Biochemist: The target is a DUF718 domain-containing protein from Alphaproteobacteria: MMAAMNIVRMRVKPEREAEWLRFHRERDIGDFEGMTSLRVIRIGEHEYMVLGEWISMEALAATRPTMIAALDDFRDMLEELAEGGAVTDPRSGEVVIERLP

The starting minibinder is: DFYEDVKKLSLDELERKAEEAKERYFDFKANNPGASEAELAYYKSQWIYFKYAYKRRKREEAAQ

Modelled complex:
């Protein structure tokens, strides 16, 4: 059984950034069955990637609709990534190489 | 779509749907000790979907 990752890029409104970070710091990741870790990285000015790791691609796929719906908890804190476009840029895939020290 | 249907539900209906989905999840888990992670995720996701819809609606109504 191969682990999977879901990686979501987004840009946060400057005036809502502290609230957005607090939301992610406080959310109960136990609500997402099969999720093994959640990381939030800063990749630019007010720009982040949320990286979720799941025990399998099947578990990730089963929870994806709920994760998309849960976007509404912070959608109004986000900027459009392109004019008239989406506020998030998701990618997902199986972990095909894992190297640990 | 599924997201739009949830917006048509009242706060009481959202609470009822969340509770029903929660009961289905725990009943499934108790009766299927060999269930796969994907099966568990399927049922829990339905519960969490309505749980979050309920919480969001409750927050929105409190803000008015």
């Amino acid at each position: 059984m191969m682990a999977a990752m879901n990686i979501v890029r987004m840009r946060v409104k400057p005036e809502r950034e502290a609230e957005w970070l607090r939301f992610h710091r406080e959310r109960d990741i136990g609500d997402f069955e099969g999720m093994t870790s959640l990381r939030v990285i800063r990749i630019g000015e007010h720009e982040y990637m949320v990286l979720g790791e799941w025990i399998s691609m099947e578990a990730l796929a089963a929870t994806r609709p709920t994760m998309i719906a849960a976007l509404d908890d912070f959608r109004d804190m986000l900027e459009e990534l392109a004019e008239g476009g989406a506020v998030t840029d998701p990618r997902s895939g199986e972990v095909v190489i894992e190297r640990l020290p | 779509d599924f997201y739009e249907d949830v917006k048509k539900l009242s706060l009481d209906e959202l609470e009822r749907k969340a509770e029903e989905a929660k009961e289905r999840y725990f009943d499934f888990k108790a009766n299927n000790p060999g269930a796969s992670e994907a099966e568990l995720a399927y049922y829990k996701s339905q519960w969490i979907y309505f749980k979050y819809a309920y919480k969001r609606r409750k927050r929105e109504e409190a803000a008015q």

Structural biologist: The structures here are modeled, so every effect on binding is a prediction, not a measurement.

Biochemist: What happens with E37F and Y52R?

Structural biologist: That mutant ranks far lower than the start, with no reliable binding pose. In the binder's second helix, Glu37 originally rests against target Ile55, while Tyr52 hydrogen-bonds to target Asp31 and packs against it, Phe32 and Ala70. Arginine may replace that ring poorly, but either swap could be responsible.

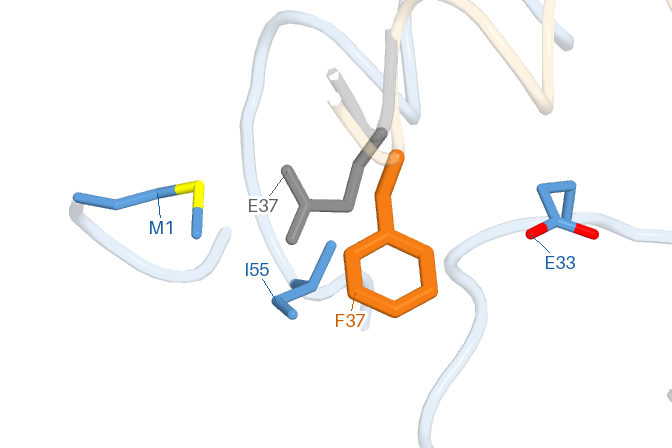
E37F overlaid on the earlier pose near target Met1, Glu33 and Ile55, with the old side chain gray, the new one orange and target residues blue. Only one of the repeated predictions is pictured each time, with dashes for its possible hydrogen bonds; the text counts only contacts that most of the models share.

Biochemist: And K44T with Y52A?

Structural biologist: The calculation strongly disfavors them and cannot place the binder confidently. Binder Lys44 normally lies along target Asp31 and Glu33, forms a salt bridge with Glu33 and hydrogen-bonds to the Gly30 backbone. Threonine lacks its reach and charge, and alanine removes the ring at 52, so both plausibly hurt.

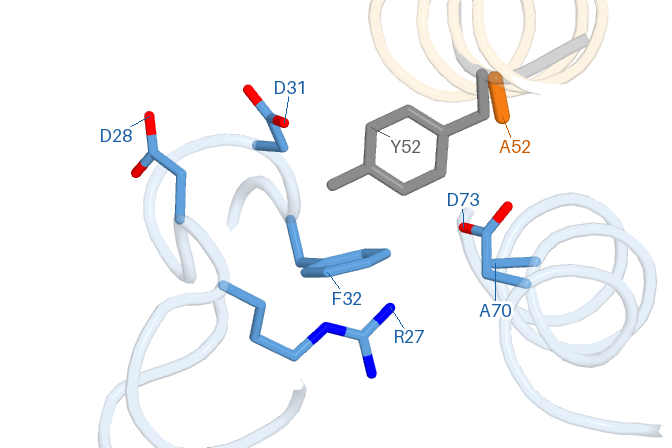
Y52A overlaid on the earlier pose, with target Arg27, Asp28, Asp31, Phe32, Ala70 and Asp73.

Biochemist: How do Y3L and K44S fare?

Structural biologist: They are far inferior by the score, and the docking is uncertain. Binder Tyr3, in a loop near the N-terminus, starts out against target Ala69. Leucine changes that contact's shape, while serine probably cannot stand in for lysine at the acidic target loop. Their effects cannot be separated.

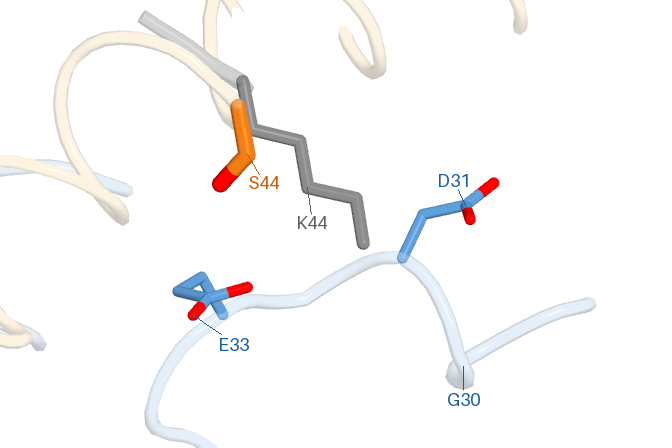
K44S with target Gly30, Asp31 and Glu33.

Biochemist: What about Y49H and Y52F?

Structural biologist: The pair ranks much lower, without a dependable pose. Binder Tyr49 covers Thr66 and Ala69 on a target helix, and histidine is smaller and more polar. Phenylalanine at 52 keeps the ring but lacks the hydroxyl that can bond to target Asp31. That bond may matter, though it isn't tested alone.

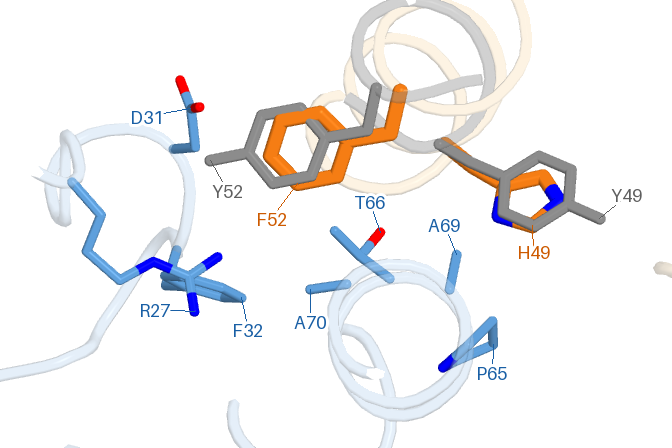
Y52F and Y49H with target Arg27, Asp31, Phe32, Pro65, Thr66, Ala69 and Ala70.

Biochemist: Suppose the swaps are Y3F and S45D.

Structural biologist: They are heavily disfavored by the calculation, which settles on no convincing complex. Binder Ser45 sits against target Thr63 and hydrogen-bonds to Thr66. Aspartate would put a charge in that close fit, which looks more disruptive than losing the hydroxyl of binder Tyr3, but that is an inference.

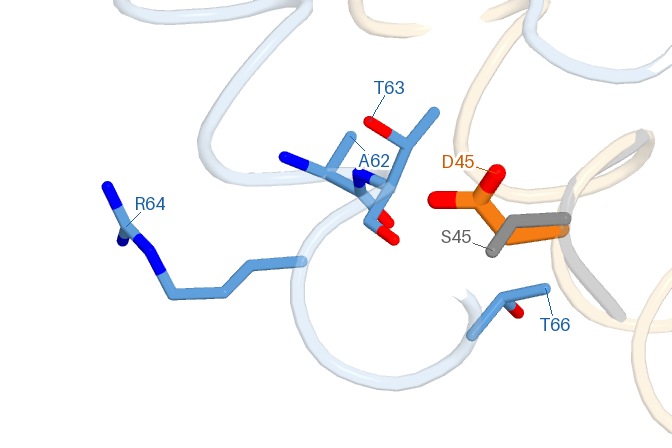
S45D overlaid on the earlier pose, with target Ala62, Thr63, Arg64 and Thr66.

Biochemist: What does E37V do?

Structural biologist: It ranks far higher and becomes the working design. Valine keeps glutamate's contact with target Ile55 and adds packing against target Glu33. A compact hydrophobic group probably suits the isoleucine, and removing a negative charge near Glu33 may ease repulsion.

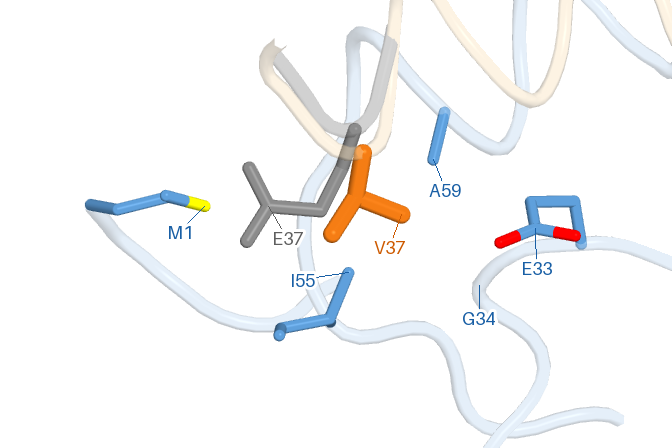
E37V with target Met1, Glu33, Gly34, Ile55 and Ala59.

Biochemist: On that background, what about K44L and S45N?

Structural biologist: This mutant is far inferior by the score, with no trustworthy placement. Leucine can make neither of the lysine's polar links, to target Gly30 and Glu33. Binder Ser45 now hydrogen-bonds to the target's Ala62 backbone as well as Thr66, and asparagine may be too large there.

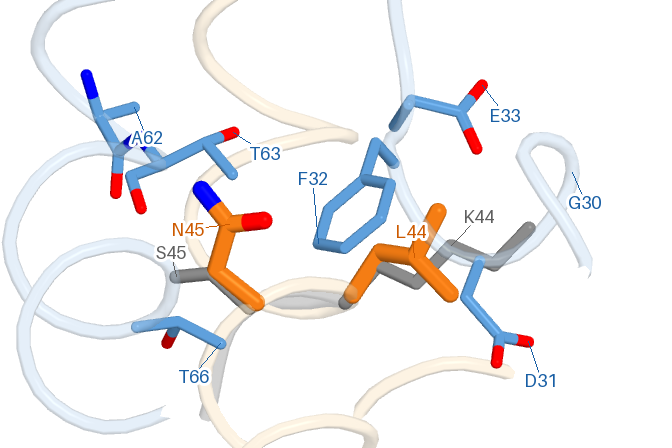
K44L and S45N overlaid on the earlier pose, with target Gly30, Asp31, Phe32, Glu33, Ala62, Thr63 and Thr66.

Biochemist: How about A38N with K51M?

Structural biologist: The calculation disfavors them by a wide margin and leaves the pose unresolved. In the working design, Ala38 nestles against target Glu58, and Lys51 forms a salt bridge with target Asp31. Asparagine might crowd the former site, and neutral methionine cannot keep the charge pair.

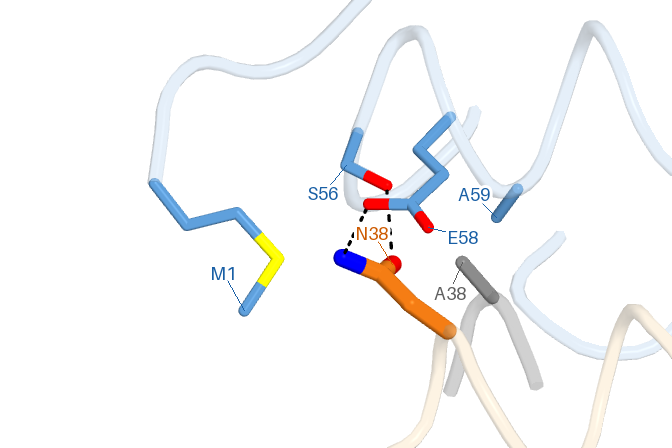
A38N with target Met1, Ser56, Glu58 and Ala59.

Biochemist: And Y49M?

Structural biologist: It ranks lower, so tyrosine stays. Methionine touches target Pro65 instead of Thr66 and Ala69. Binder Tyr52 picks up those two but loses target Phe32. Binder Ser45 also loses its backbone hydrogen bond to Thr66, and binder Tyr3 its current contact with Pro65. The flat ring at 49 seems to keep its neighbors seated better than a flexible chain does.

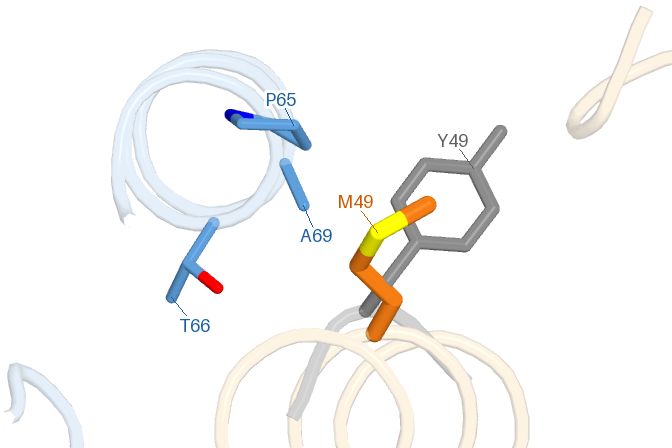
Y49M with target Pro65, Thr66 and Ala69.

Biochemist: What comes of S45T and I48W?

Structural biologist: By the score they are much inferior, and no credible pose emerges. Binder Ile48 fits against target Asp31 and Thr66, a helical turn from Ser45. Threonine keeps a hydroxyl but adds a methyl, and tryptophan is far bulkier than isoleucine, so crowding at either site is plausible.

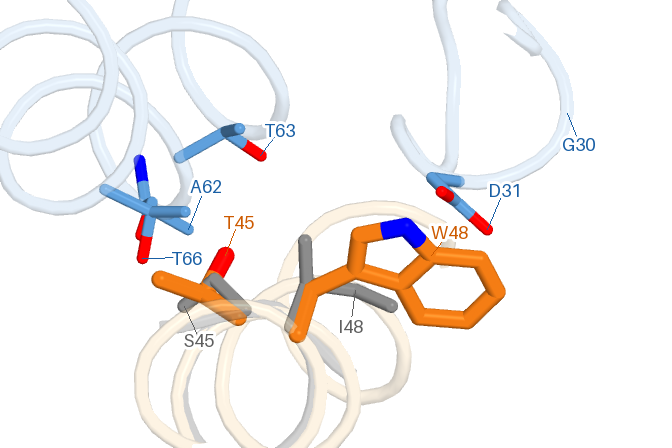
S45T and I48W overlaid on the earlier pose, with target Gly30, Asp31, Ala62, Thr63 and Thr66.

Biochemist: What about Y25N together with A41Q?

Structural biologist: That mutant ranks far below the working design and is not docked with confidence. Tyr25, from the binder's first helix, hydrogen-bonds to target Glu33, which the shorter asparagine may not reach. Binder Ala41 packs against target Glu33 and Ala59, where glutamine would need more space.

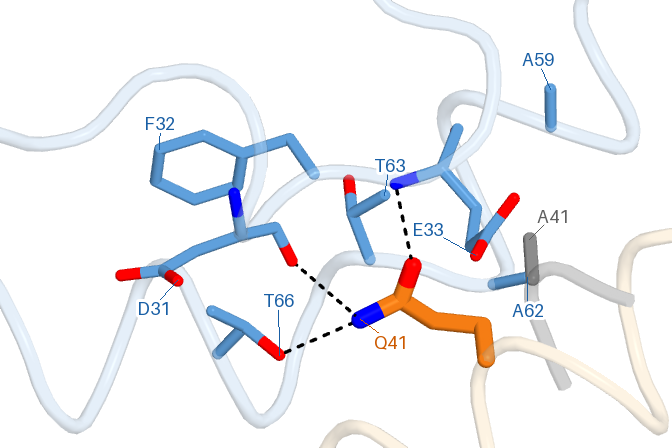
A41Q with target Asp31, Phe32, Glu33, Ala59, Ala62, Thr63 and Thr66.

Biochemist: And A41Q alone?

Structural biologist: It too is strongly disfavored by the calculation, again without a reliable pose. This swap is therefore enough to disrupt the modeled complex, probably because little more than alanine's methyl fits against target Glu33 and Ala59. The cost of Y25N remains unknown.

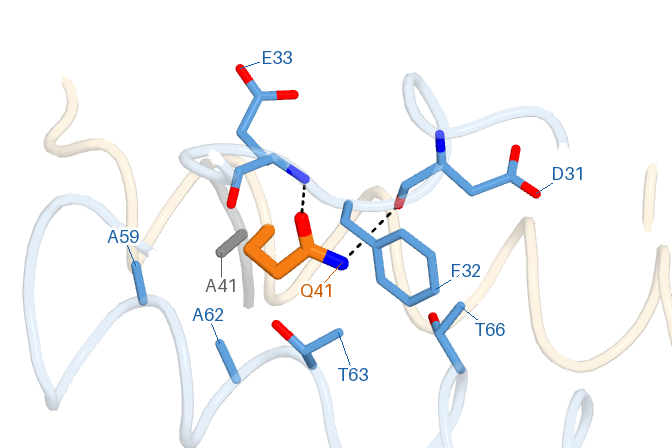
A41Q on its own, with target Asp31, Phe32, Glu33, Ala59, Ala62, Thr63 and Thr66.

Biochemist: How do V6P and Y42F compare?

Structural biologist: They are superior by the score, and both join the working design. Binder position 6, in a loop, has no lasting target contact before or after, and either ring at 42 only grazes target Ala62. Proline might stiffen the loop, but the contacts don't explain the gain.

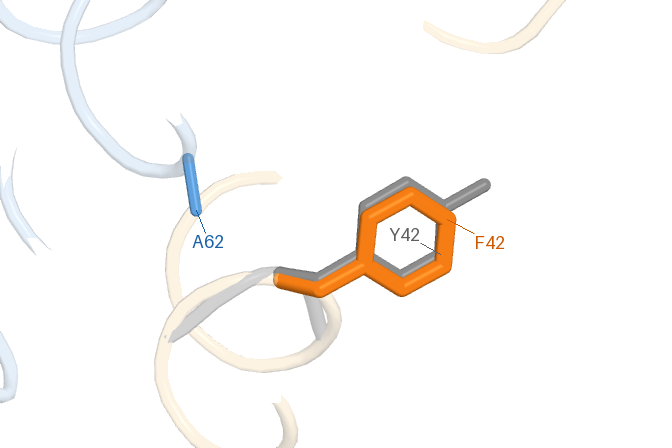
Y42F with target Ala62.

Biochemist: What about F2L and K55G?

Structural biologist: The calculation favors this pair, so both are carried forward. Binder position 2 is in the N-terminal loop and 55 in the second helix, and neither touches the target consistently, before or after. The interface offers no explanation, and neither swap can take the credit alone.

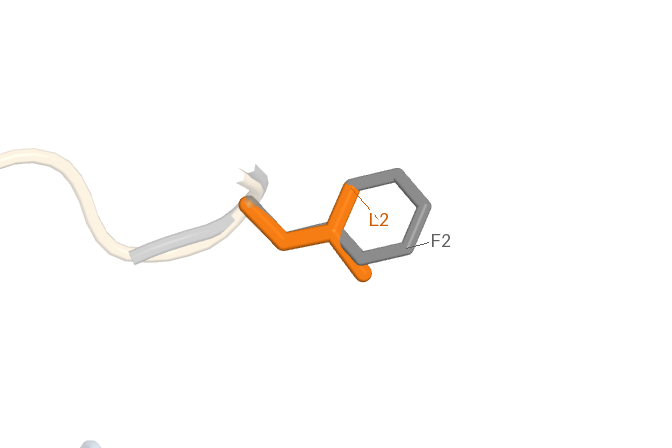
F2L, with no target residue close enough to be drawn.

Biochemist: And Y52R with R56Y?

Structural biologist: They rank far lower. Arginine at 52 keeps the contact with target Ala70 and gains a salt bridge to Asp73, but gives up Asp31 and Phe32. Binder Arg56 packs against target Asp72 and Asp73 and pairs with the latter, whereas tyrosine merely brushes Asp73. The salt bridges from binder Lys51 to Asp31 and binder Arg59 to Asp73 also disappear. The new charge pair apparently cannot repay those losses.

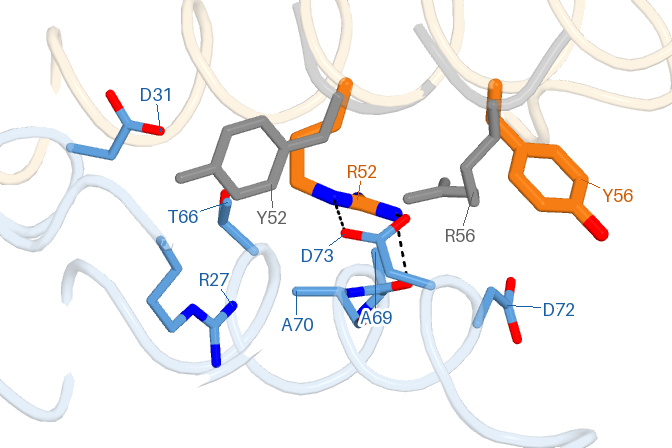
Y52R and R56Y with target Arg27, Asp31, Thr66, Ala69, Ala70, Asp72 and Asp73.

Biochemist: What happens with K44R and R56M?

Structural biologist: The mutant is far inferior by the score, and its pose is uncertain. Arginine keeps the charge at 44, but its broader tip may fit poorly among target Gly30, Asp31 and Glu33. Methionine at 56 cannot form the salt bridge to target Asp73. Either change could account for the drop.

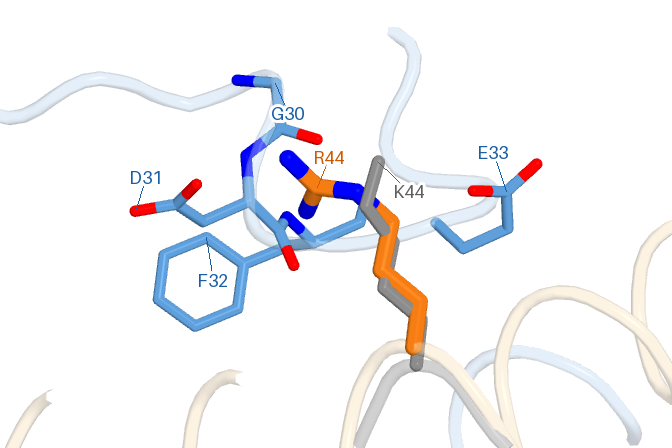
K44R overlaid on the earlier pose, with target Gly30, Asp31, Phe32 and Glu33.

Biochemist: Which design is best overall?

Structural biologist: The one carrying F2L, V6P, E37V, Y42F and K55G ranks far higher than the start and has a confidently predicted interface. Its sequence is: DLYEDPKKLSLDELERKAEEAKERYFDFKANNPGASVAELAFYKSQWIYFKYAYGRRKREEAAQ

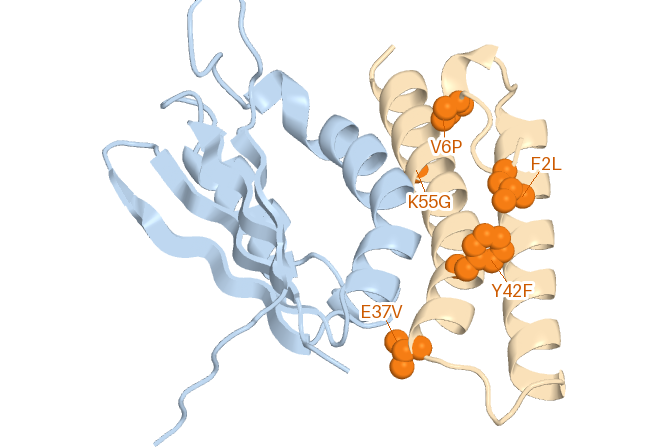
The whole final complex, with the target pale blue, the binder pale orange and the side chains that differ from the start as orange spheres.

Biochemist: So what does this target want from a binder?

Structural biologist: The predictions favor a helix with positive charges facing the target's acidic residues: Lys44 toward Glu33, Lys51 toward Asp31, and Arg56 and Arg59 toward Asp73. From the neighboring helix, binder Tyr25 adds a hydrogen bond to Glu33.

They also favor a compact hydrophobic residue at 37, namely valine against target Ile55, and small residues where the chains approach closely: Ala38, Ala41 and the hydrogen-bonding Ser45. Binder Ile48 and Tyr49 cover target Thr66, while Tyr52 combines packing with a hydrogen bond to Asp31.

The models argue against glutamate at 37, extra bulk at 41 or 45, replacing the tyrosines at 49 and 52, and disturbing the salt bridges. The evidence is firmest at 37, 41 and 49, where swaps are isolated; the rest leans on paired swaps and modeled contacts.